Interviewer: The target is a DUF3293 domain-containing protein from Rhodovarius: MRAWSSRPCRRWPFNKARAFRLSTYEAAGIRVRPGDRIRMRGLFLTAENPGGRRWPAGLNRRRMALLAALLPRPWLPAWSGLGGWREAMFLAPDTRRTRRLARRFGQAAVLLLGPRGARLHWLACSGPHKLASARPCCA

The starting design is a 67-residue minibinder: MTEIEKLKKELEEFQVEYVRLIRAGNTKAAERLARRMERKVRKAARSGDPEAVQILDDYQTKMSFFE

Folding the sequences together gives this model.
């Protein structure tokens, strides 16, 4: 069972984690940033670029279509952006199913809209194997 | 201006004010505003106009993400 953490997995490049923190997340014309105190409930998530690395656009489109078919409804198309960069996302209800899908699709982080506002939650690294390897991408 | 166009404009104005109120922590004023807007959207949808029904559905979906 993989937990959510307030800190990024140590395998993430520092600049990638910073990009998540600096991004704006948008759905239905409503823009949110990590730290905003807004009384919304839900989860921003994506299937694009698993592992935080750019993937081919066709693969990203296929992954997004699969996630859309599996998400509990209703959900909204969403976006994240930093500077000129944009990434397609969904805003979905924060349910057990949504959280399982976020883990299944290997997302480094999700933006949780909860009672304490908008917070980034990072998917924790997989635990090291008995071989003393701390390489979660191999788990 | 058609009744649907008036409703869409009112919804745009509602969104600006609603978001301002929830960001300011004024949840009671936000709730009053949302209840009033919902009544207007429901009234429009009772005509059976497919566009008004879609507007109600979109409104309810968006509002489901607020407390």
């Amino acid at each position: 069972m993989r937990a959510w953490s307030s800190r990024p997995c140590r395998r993430w490049p520092f600049n990638k984690a910073r990009a998540f923190r600096l991004s704006t997340y948008e759905a239905a014309g409503i823009r949110v940033r990590p730290g905003d105190r807004i009384r919304m409930r839900g989860l921003f998530l994506t299937a694009e670029n698993p592992g935080g690395r750019r993937w081919p656009a066709g693969l990203n489109r296929r992954r997004m279509a699969l996630l859309a078919a599996l998400l509990p409804r209703p959900w909204l198309p969403a976006w994240s952006g930093l500077g000129g960069w944009r990434e397609a996302m969904f805003l979905a209800p924060d349910t057990r199913r949504t959280r399982r899908l976020a883990r299944r699709f290997g997302q480094a982080a999700v933006l949780l809209l909860g009672p304490r506002g908008a917070r980034l939650h990072w998917l924790a690294c997989s635990g090291p194997h008995k071989l003393a390897s701390a390489r979660p991408c191999c788990a | 201006m058609t009744e649907i166009e008036k409703l869409k404009k009112e919804l745009e104005e509602f969104q600006v004010e609603y978001v301002r109120l929830i960001r300011a922590g004024n949840t009671k004023a936000a709730e009053r505003l949302a209840r009033r807007m919902e009544r207007k959207v429901r009234k429009a949808a009772r005509s059976g106009d497919p566009e008004a029904v879609q507007i109600l559905d979109d409104y309810q979906t968006k509002m489901s993400f607020f407390e």

Where do they meet?

Designer: All structures and outcomes here are computed predictions, not measurements. The binder's first helix lies against the target's Ala28, Ile30 and Ile38. Its third helix and tail reach a hydrophobic patch around target Leu76 and form backbone hydrogen bonds with Arg39 and Arg41 in a target loop.

Interviewer: The first variant has valine in place of Phe66, a tail residue resting on target Ile30 and Met40. Does that undermine what the starting design does well?

Designer: Yes, predicted binding is weaker, and no reliable bound arrangement emerges. Valine is probably too short to cover those hydrophobic side chains. Phe66 stays.

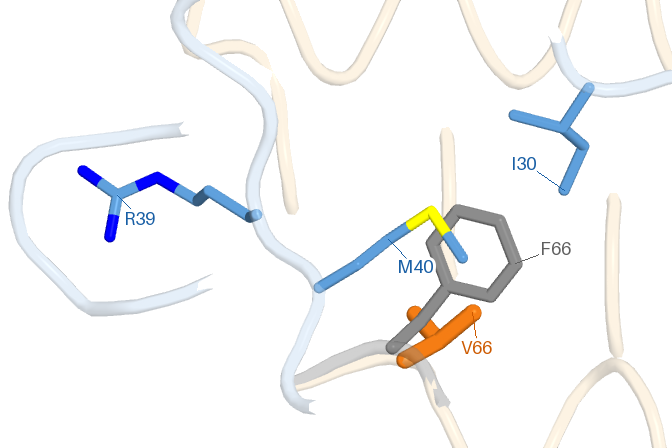
Valine in place of Phe66 near target Ile30, Arg39 and Met40, with the old side chain gray, the new one orange and target residues blue. These views use one predicted model apiece and draw its polar contacts as dashes; a bond that most other predictions lack is treated as absent in the text.

Interviewer: Next come phenylalanine in place of Ile22, which grazes target Ile38 from the first helix, and arginine in place of Glu31, a second-helix residue with no lasting contact. Does this variant bind more tightly?

Designer: Yes, it is predicted to, and both edits carry forward. Phe22 lies against target Ile30, Ile38, Arg39 and Met40, while binder Phe66 gains target Ala28. The binder's Arg31 sits near the like-charged target Arg39, which looks unhelpful. Broader packing may explain the gain, though the edits are not tested separately.

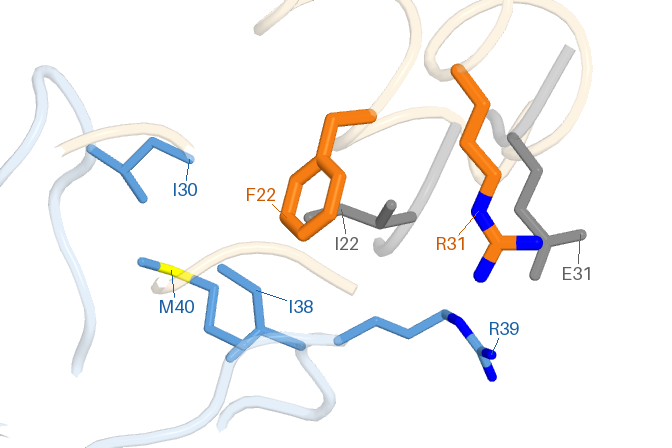
Phenylalanine in place of Ile22 and arginine in place of Glu31, with target Ile30, Ile38, Arg39 and Met40.

Interviewer: Now take methionine in place of Thr27, which brushes target Arg39 from the second helix, and leucine in place of Lys62, which meets target Ala28 from the third. Does binding survive intact?

Designer: Yes, and the prediction improves, making this the best design so far. Met27 packs against target Arg39, Leu62 only skims target Ala28 and Leu76, and binder Phe65 gains target Trp75. Binder Arg23 loses its bonds to the target's Arg31 backbone and Asp36, and binder Glu67 its salt bridge to Arg39. Added nonpolar contact may outweigh those losses.

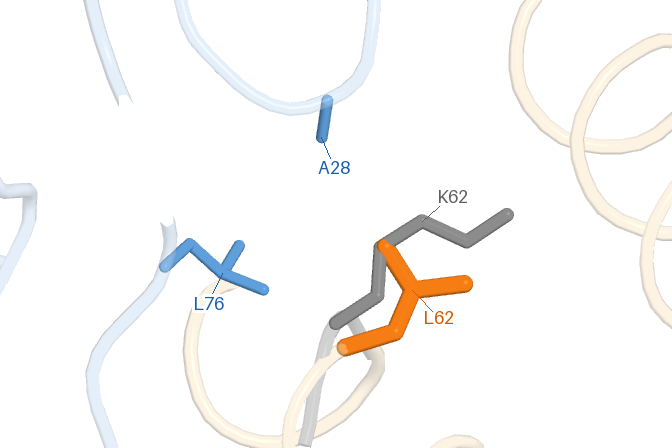
Leucine in place of Lys62, with target Ala28 and Leu76.

Interviewer: The first helix's Gln15 now grazes target Ala28 and Gly29. The binder's last residue, Glu67, bonds to the target's Arg39 backbone and pairs with Arg41. How would tyrosine in place of Gln15 and lysine in place of Glu67 change engagement?

Designer: They greatly weaken predicted engagement, leaving no trustworthy placement, and are dropped. Lysine may be repelled by the target's arginines, or tyrosine may be too bulky.

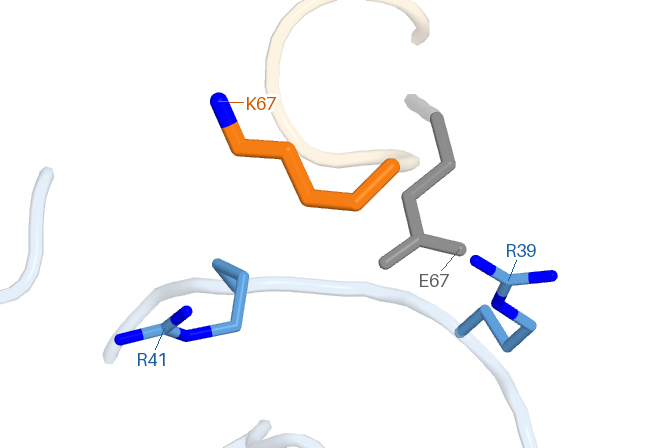
Lysine in place of Glu67, with target Arg39 and Arg41.

Interviewer: Would histidine in place of Arg23 help or hurt? That first-helix arginine now hydrogen-bonds to the backbone of target Gly29.

Designer: It is predicted to hurt badly, with no dependable binding mode. Histidine is shorter and mostly uncharged, so it probably cannot replace arginine's long reach to the target backbone. Arg23 stays.

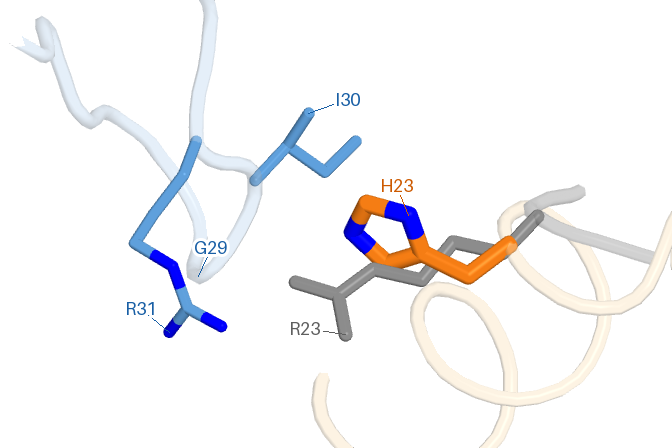
Histidine in place of Arg23, with target Gly29, Ile30 and Arg31.

Interviewer: Evaluate histidine in place of Phe22 with leucine in place of Glu67. The old ring covers target Ile30 and Ile38 through Met40, and the glutamate pairs with target Arg41.

Designer: This variant probably matches the best design so far, and is not adopted. His22 packs only against target Arg39 but hydrogen-bonds to its backbone. Leu67 loses the salt bridge, keeps its backbone bond and adds target Met40 and Pro115. Binder Arg23 regains its starting contacts, while binder Phe65 and Phe66 lose target Trp75 and Ala28 respectively. Gains and losses seem to cancel.

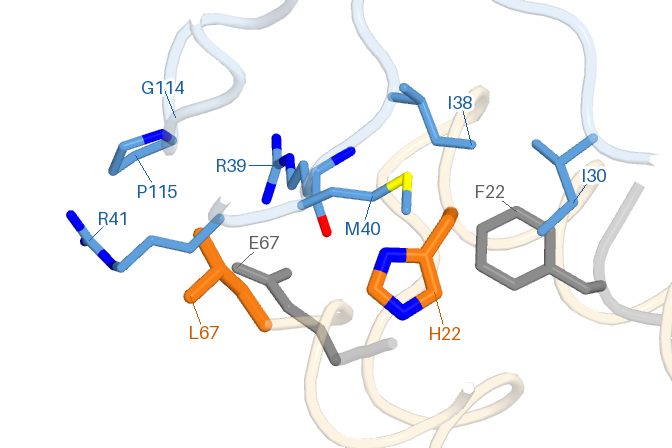
Leucine in place of Glu67 and histidine in place of Phe22, with target Ile30, Ile38 through Arg41, and Pro115.

Interviewer: Consider tyrosine in place of Val19, which sits on target Ile30 from the first helix, and isoleucine in place of Leu62, which skims target Ala28 and Leu76. Do they undermine the best design so far?

Designer: Yes, severely: the prediction offers no convincing complex, and neither edit is kept. Tyrosine may crowd Ile30, though the isoleucine could share the blame.

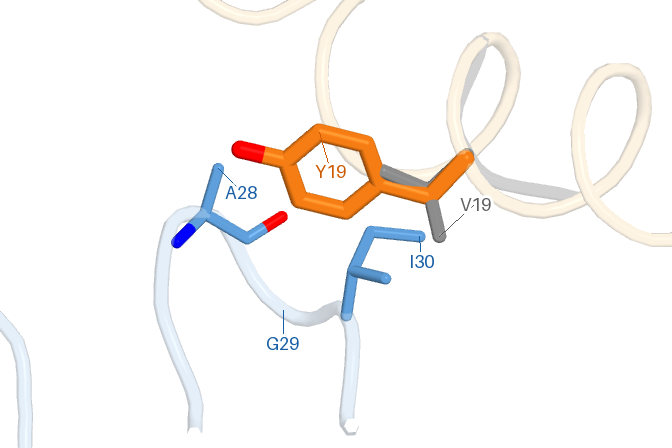
Tyrosine in place of Val19 near target Ala28, Gly29 and Ile30, with the variant overlaid on the earlier design's pose.

Interviewer: With only arginine in place of Val19, at that same contact with target Ile30, is binding tighter?

Designer: No, predicted binding is far weaker, and the binder's position is uncertain. A long, charged side chain probably suits this hydrophobic spot poorly. Val19 stays.

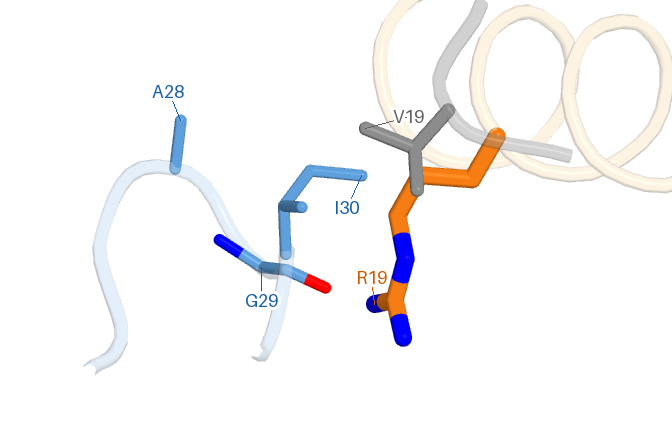
Arginine in place of Val19 near target Ala28, Gly29 and Ile30, with the variant overlaid on the earlier design's pose.

Interviewer: The third helix's Phe65 bonds to the target's Arg41 backbone and nestles among Pro74, Trp75, Leu76, Leu91, Ala92 and Pro93. Binder Gln15 lightly meets target Ala28 and Gly29. Does binding survive leucine in place of Phe65 and asparagine in place of Gln15?

Designer: No, it is predicted to weaken sharply, without a reliable pose, so both are dropped. Leucine probably underfills the ring's hydrophobic pocket, but asparagine's share is unknown.

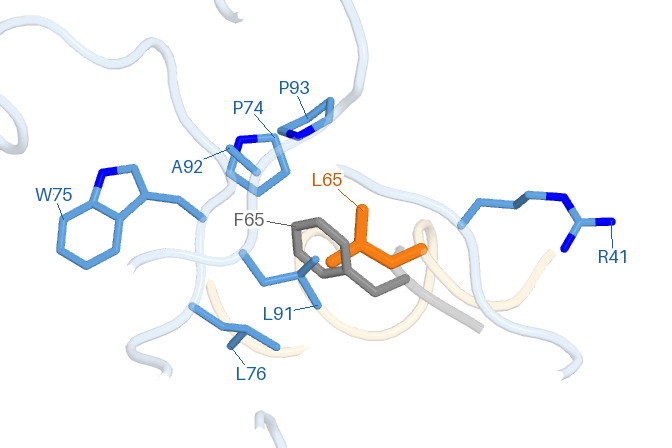
Leucine in place of Phe65 near target Arg41, Pro74 through Leu76 and Leu91 through Pro93, with the variant overlaid on the earlier design's pose.

Interviewer: How would isoleucine in place of Val19, adding one carbon beside target Ile30, change engagement?

Designer: It greatly weakens computed engagement and is rejected. Ile19 still meets Ile30, while binder Phe66 loses target Ala28. The extra bulk may nudge the binder aside, but the contacts hardly explain so large a drop.

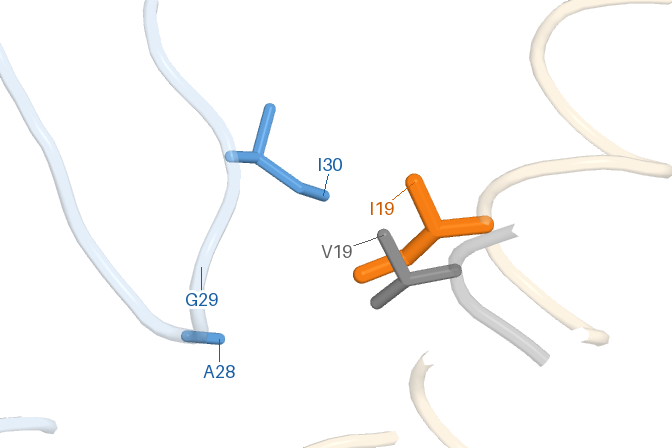
Isoleucine in place of Val19, with target Ala28, Gly29 and Ile30.

Interviewer: Would glycine in place of Val19, removing the side chain that meets target Ile30, help or hurt?

Designer: It hurts greatly in the prediction, so valine remains. Gly19 scarcely reaches Ile30, and glycine's flexibility may also loosen the helix.

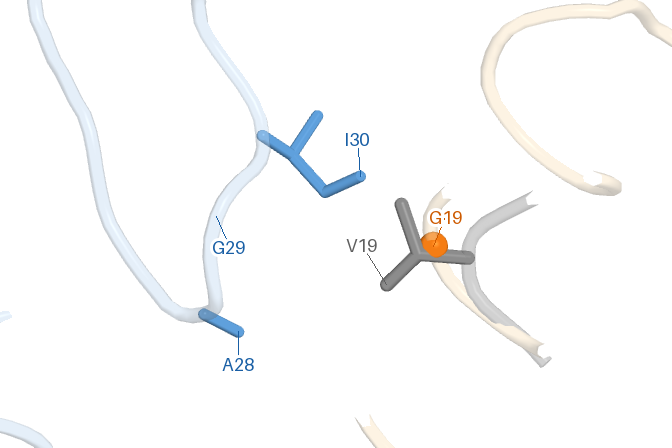
Glycine in place of Val19, with target Ala28, Gly29 and Ile30.

Interviewer: Evaluate leucine in place of Phe22, the ring spanning target Ile30 and the Arg39 loop, with methionine in place of Leu62, which brushes target Ala28 and Leu76.

Designer: It probably falls far short of the best design so far, and is discarded. Met62 packs against target Ala28 and Ile30, and binder Arg23 pairs with target Asp36. However, Leu22 only grazes target Ile38 and Arg39, and binder Phe65 and Phe66 lose target Trp75 and Ala28. The lost ring packing plausibly dominates.

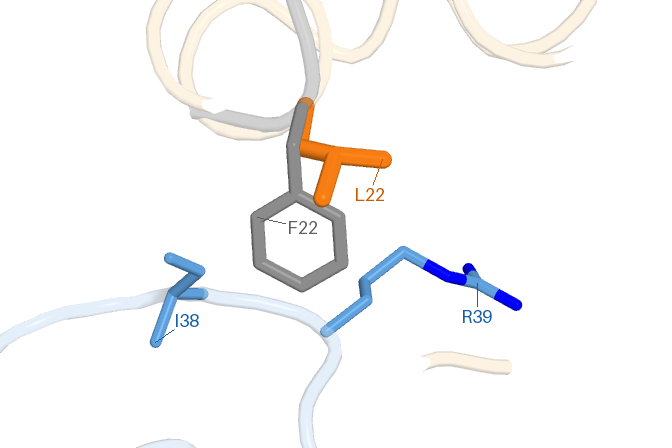
Leucine in place of Phe22 near target Ile38 and Arg39, with the old binder overlaid on the new pose.

Interviewer: Next is arginine in place of Lys6, a first-helix residue with no stable contact, plus isoleucine in place of Phe22 against target Ile30 and the Arg39 loop. Does that undermine the design?

Designer: Yes, predicted binding is weaker, and neither edit stays. Arg6 makes no lasting contact, and Ile22 meets only target Arg39. Binder Gln15 gains packing against target Ala28 and binder Arg23 recovers its starting polar bonds, but Phe65 and Phe66 lose the same contacts again. The missing ring is the likelier cause.

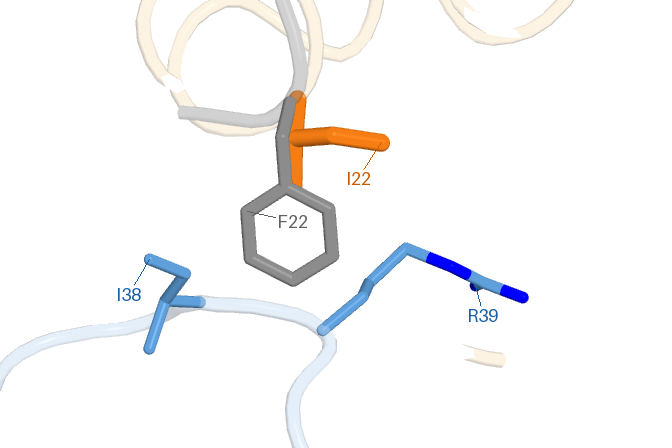
Isoleucine in place of Phe22 near target Ile38 and Arg39, with the old binder overlaid on the new pose.

Interviewer: Binder Phe22 and Met27 both lean on target Arg39. Does leucine in place of Phe22 with aspartate in place of Met27 give tighter binding?

Designer: No, binding is expected to be far weaker, so both are dropped. Asp27 forms a salt bridge with Arg39, binder Arg31 no longer sits near that charge, and binder Arg23 pairs with target Asp36. Yet Leu22 hardly reaches Arg39, and Phe65 and Phe66 again lose target Trp75 and Ala28. Better charge pairing apparently cannot replace the packing.

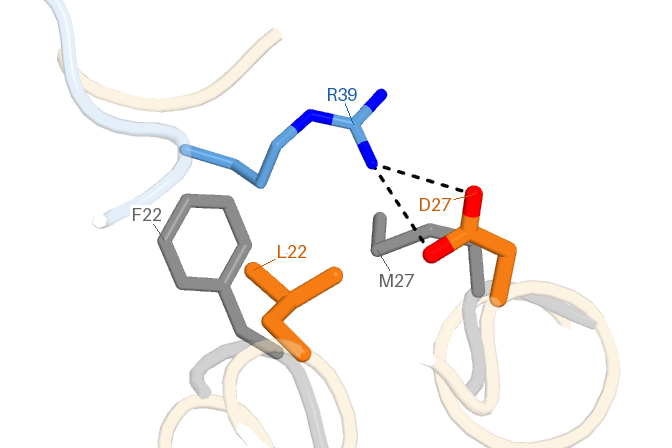
Leucine in place of Phe22 and aspartate in place of Met27 near target Arg39, with the old binder overlaid on the new pose.

Interviewer: Does binding survive tryptophan in place of Phe22, over target Ile30, Ile38, Arg39 and Met40?

Designer: No, modelled binding weakens greatly, and Phe22 stays. Trp22 touches the same residues, while binder Phe66 loses target Ala28. The larger ring may disturb the fit, though the contacts leave the size of the loss unexplained.

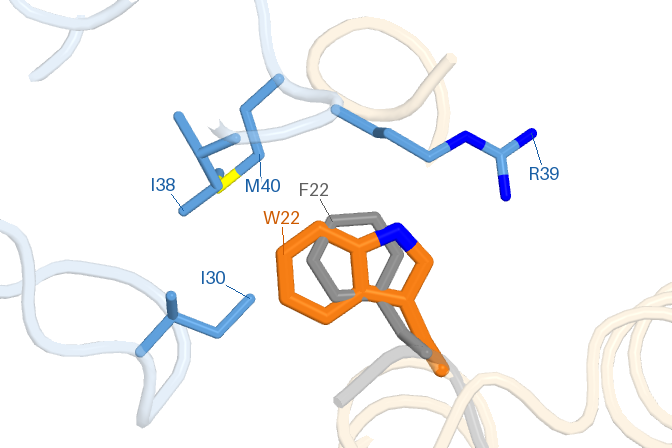
Tryptophan in place of Phe22, with target Ile30, Ile38, Arg39 and Met40.

Interviewer: How would glutamine in place of Glu67 change engagement? The glutamate lies against target Arg39 and Arg41, with a backbone bond to the first and a salt bridge to the second.

Designer: It strengthens predicted engagement, giving a new best design so far. Gln67 keeps the backbone bond and packing without the salt bridge. The side chain's charge therefore seems dispensable, but these contacts do not explain the improvement.

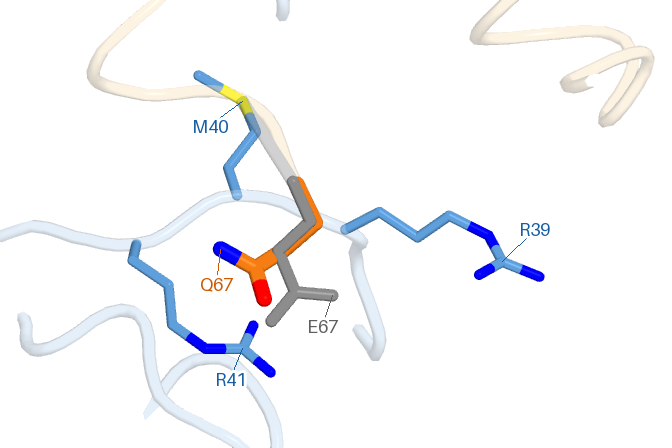
Glutamine in place of Glu67, with target Arg39, Met40 and Arg41.

Interviewer: Take leucine in place of Phe22, against target Ile30 and the Arg39 loop, with methionine in place of Thr61, which meets target Pro74 and Leu76 from the third helix. Help or hurt?

Designer: The pair is predicted to hurt badly and is not kept. Leu22 merely brushes Arg39, and Met61 retains only Pro74. Binder Arg23 regains its starting polar bonds, but Gln67 loses its backbone bond, and Phe65 and Phe66 lose target Trp75 and Ala28. Thinner packing at either position may unseat the tail.

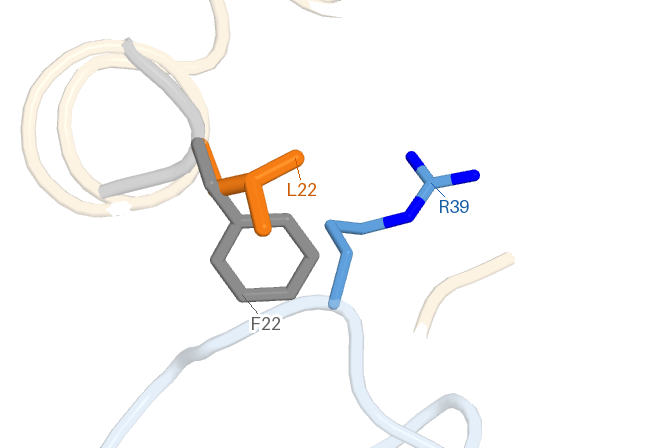
Leucine in place of Phe22 near target Arg39, with the old binder overlaid on the new pose.

Interviewer: Evaluate leucine in place of Gln15, which now hydrogen-bonds to the backbone of target Ala28.

Designer: It probably underperforms by a wide margin, so Gln15 stays. Leu15 finds no stable contact, and binder Thr61 loses target Leu76. Leucine's side chain cannot make the hydrogen bond, which may help position the binder.

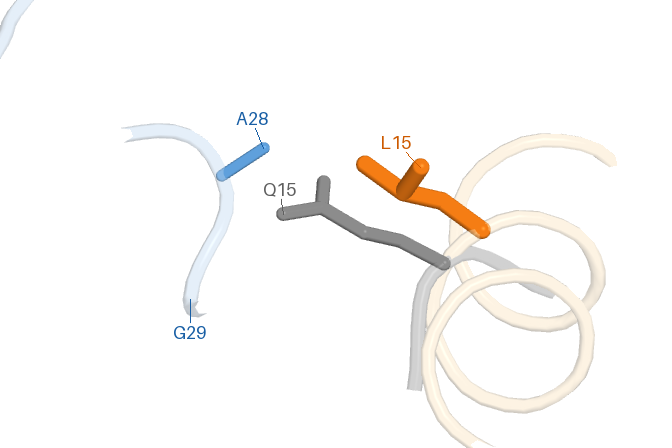
Leucine in place of Gln15, with target Ala28 and Gly29.

Interviewer: Which design is best overall?

Designer: The one carrying Phe22, Met27, Arg31, Leu62 and Gln67: MTEIEKLKKELEEFQVEYVRLFRAGNMKAARRLARRMERKVRKAARSGDPEAVQILDDYQTLMSFFQ

It is predicted to bind far better than the start. Its interface is confidently modelled and also includes a salt bridge from binder Asp57 to target Arg73.

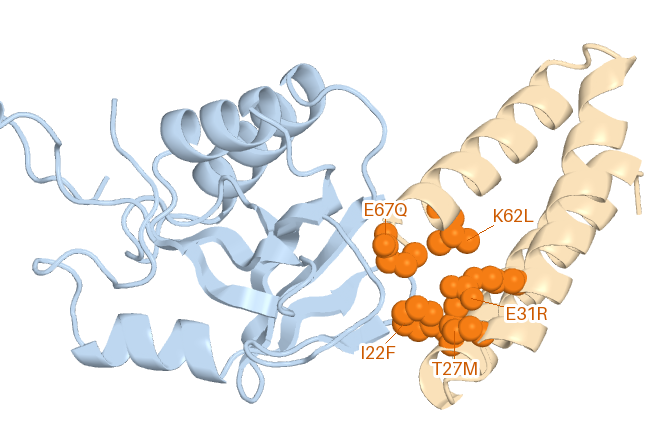
The whole final complex, with the target pale blue, the binder pale orange and side chains that differ from the start as orange spheres.

Interviewer: What does this target want from a binder?

Designer: The predictions favor closely fitted hydrophobic packing: binder Phe22 and Phe66 over target Ile30 and Met40, and binder Phe65 in the pocket around target Leu76, though Phe65 is never edited alone. On the binder's first helix, they favor valine at 19, with Gln15 and Arg23 hydrogen-bonding to the target backbone. They also favor a tail whose backbone pairs with target Arg39 and Arg41, ending in neutral glutamine.

They disfavor enlarging or removing the side chain at 19, shrinking the ring at 66 to valine, and putting tryptophan at 22. Variants with leucine or isoleucine at 22 also fall behind, while histidine keeps pace alongside Leu67. Throughout, the predictions favor preserving that snug fit over adding salt bridges.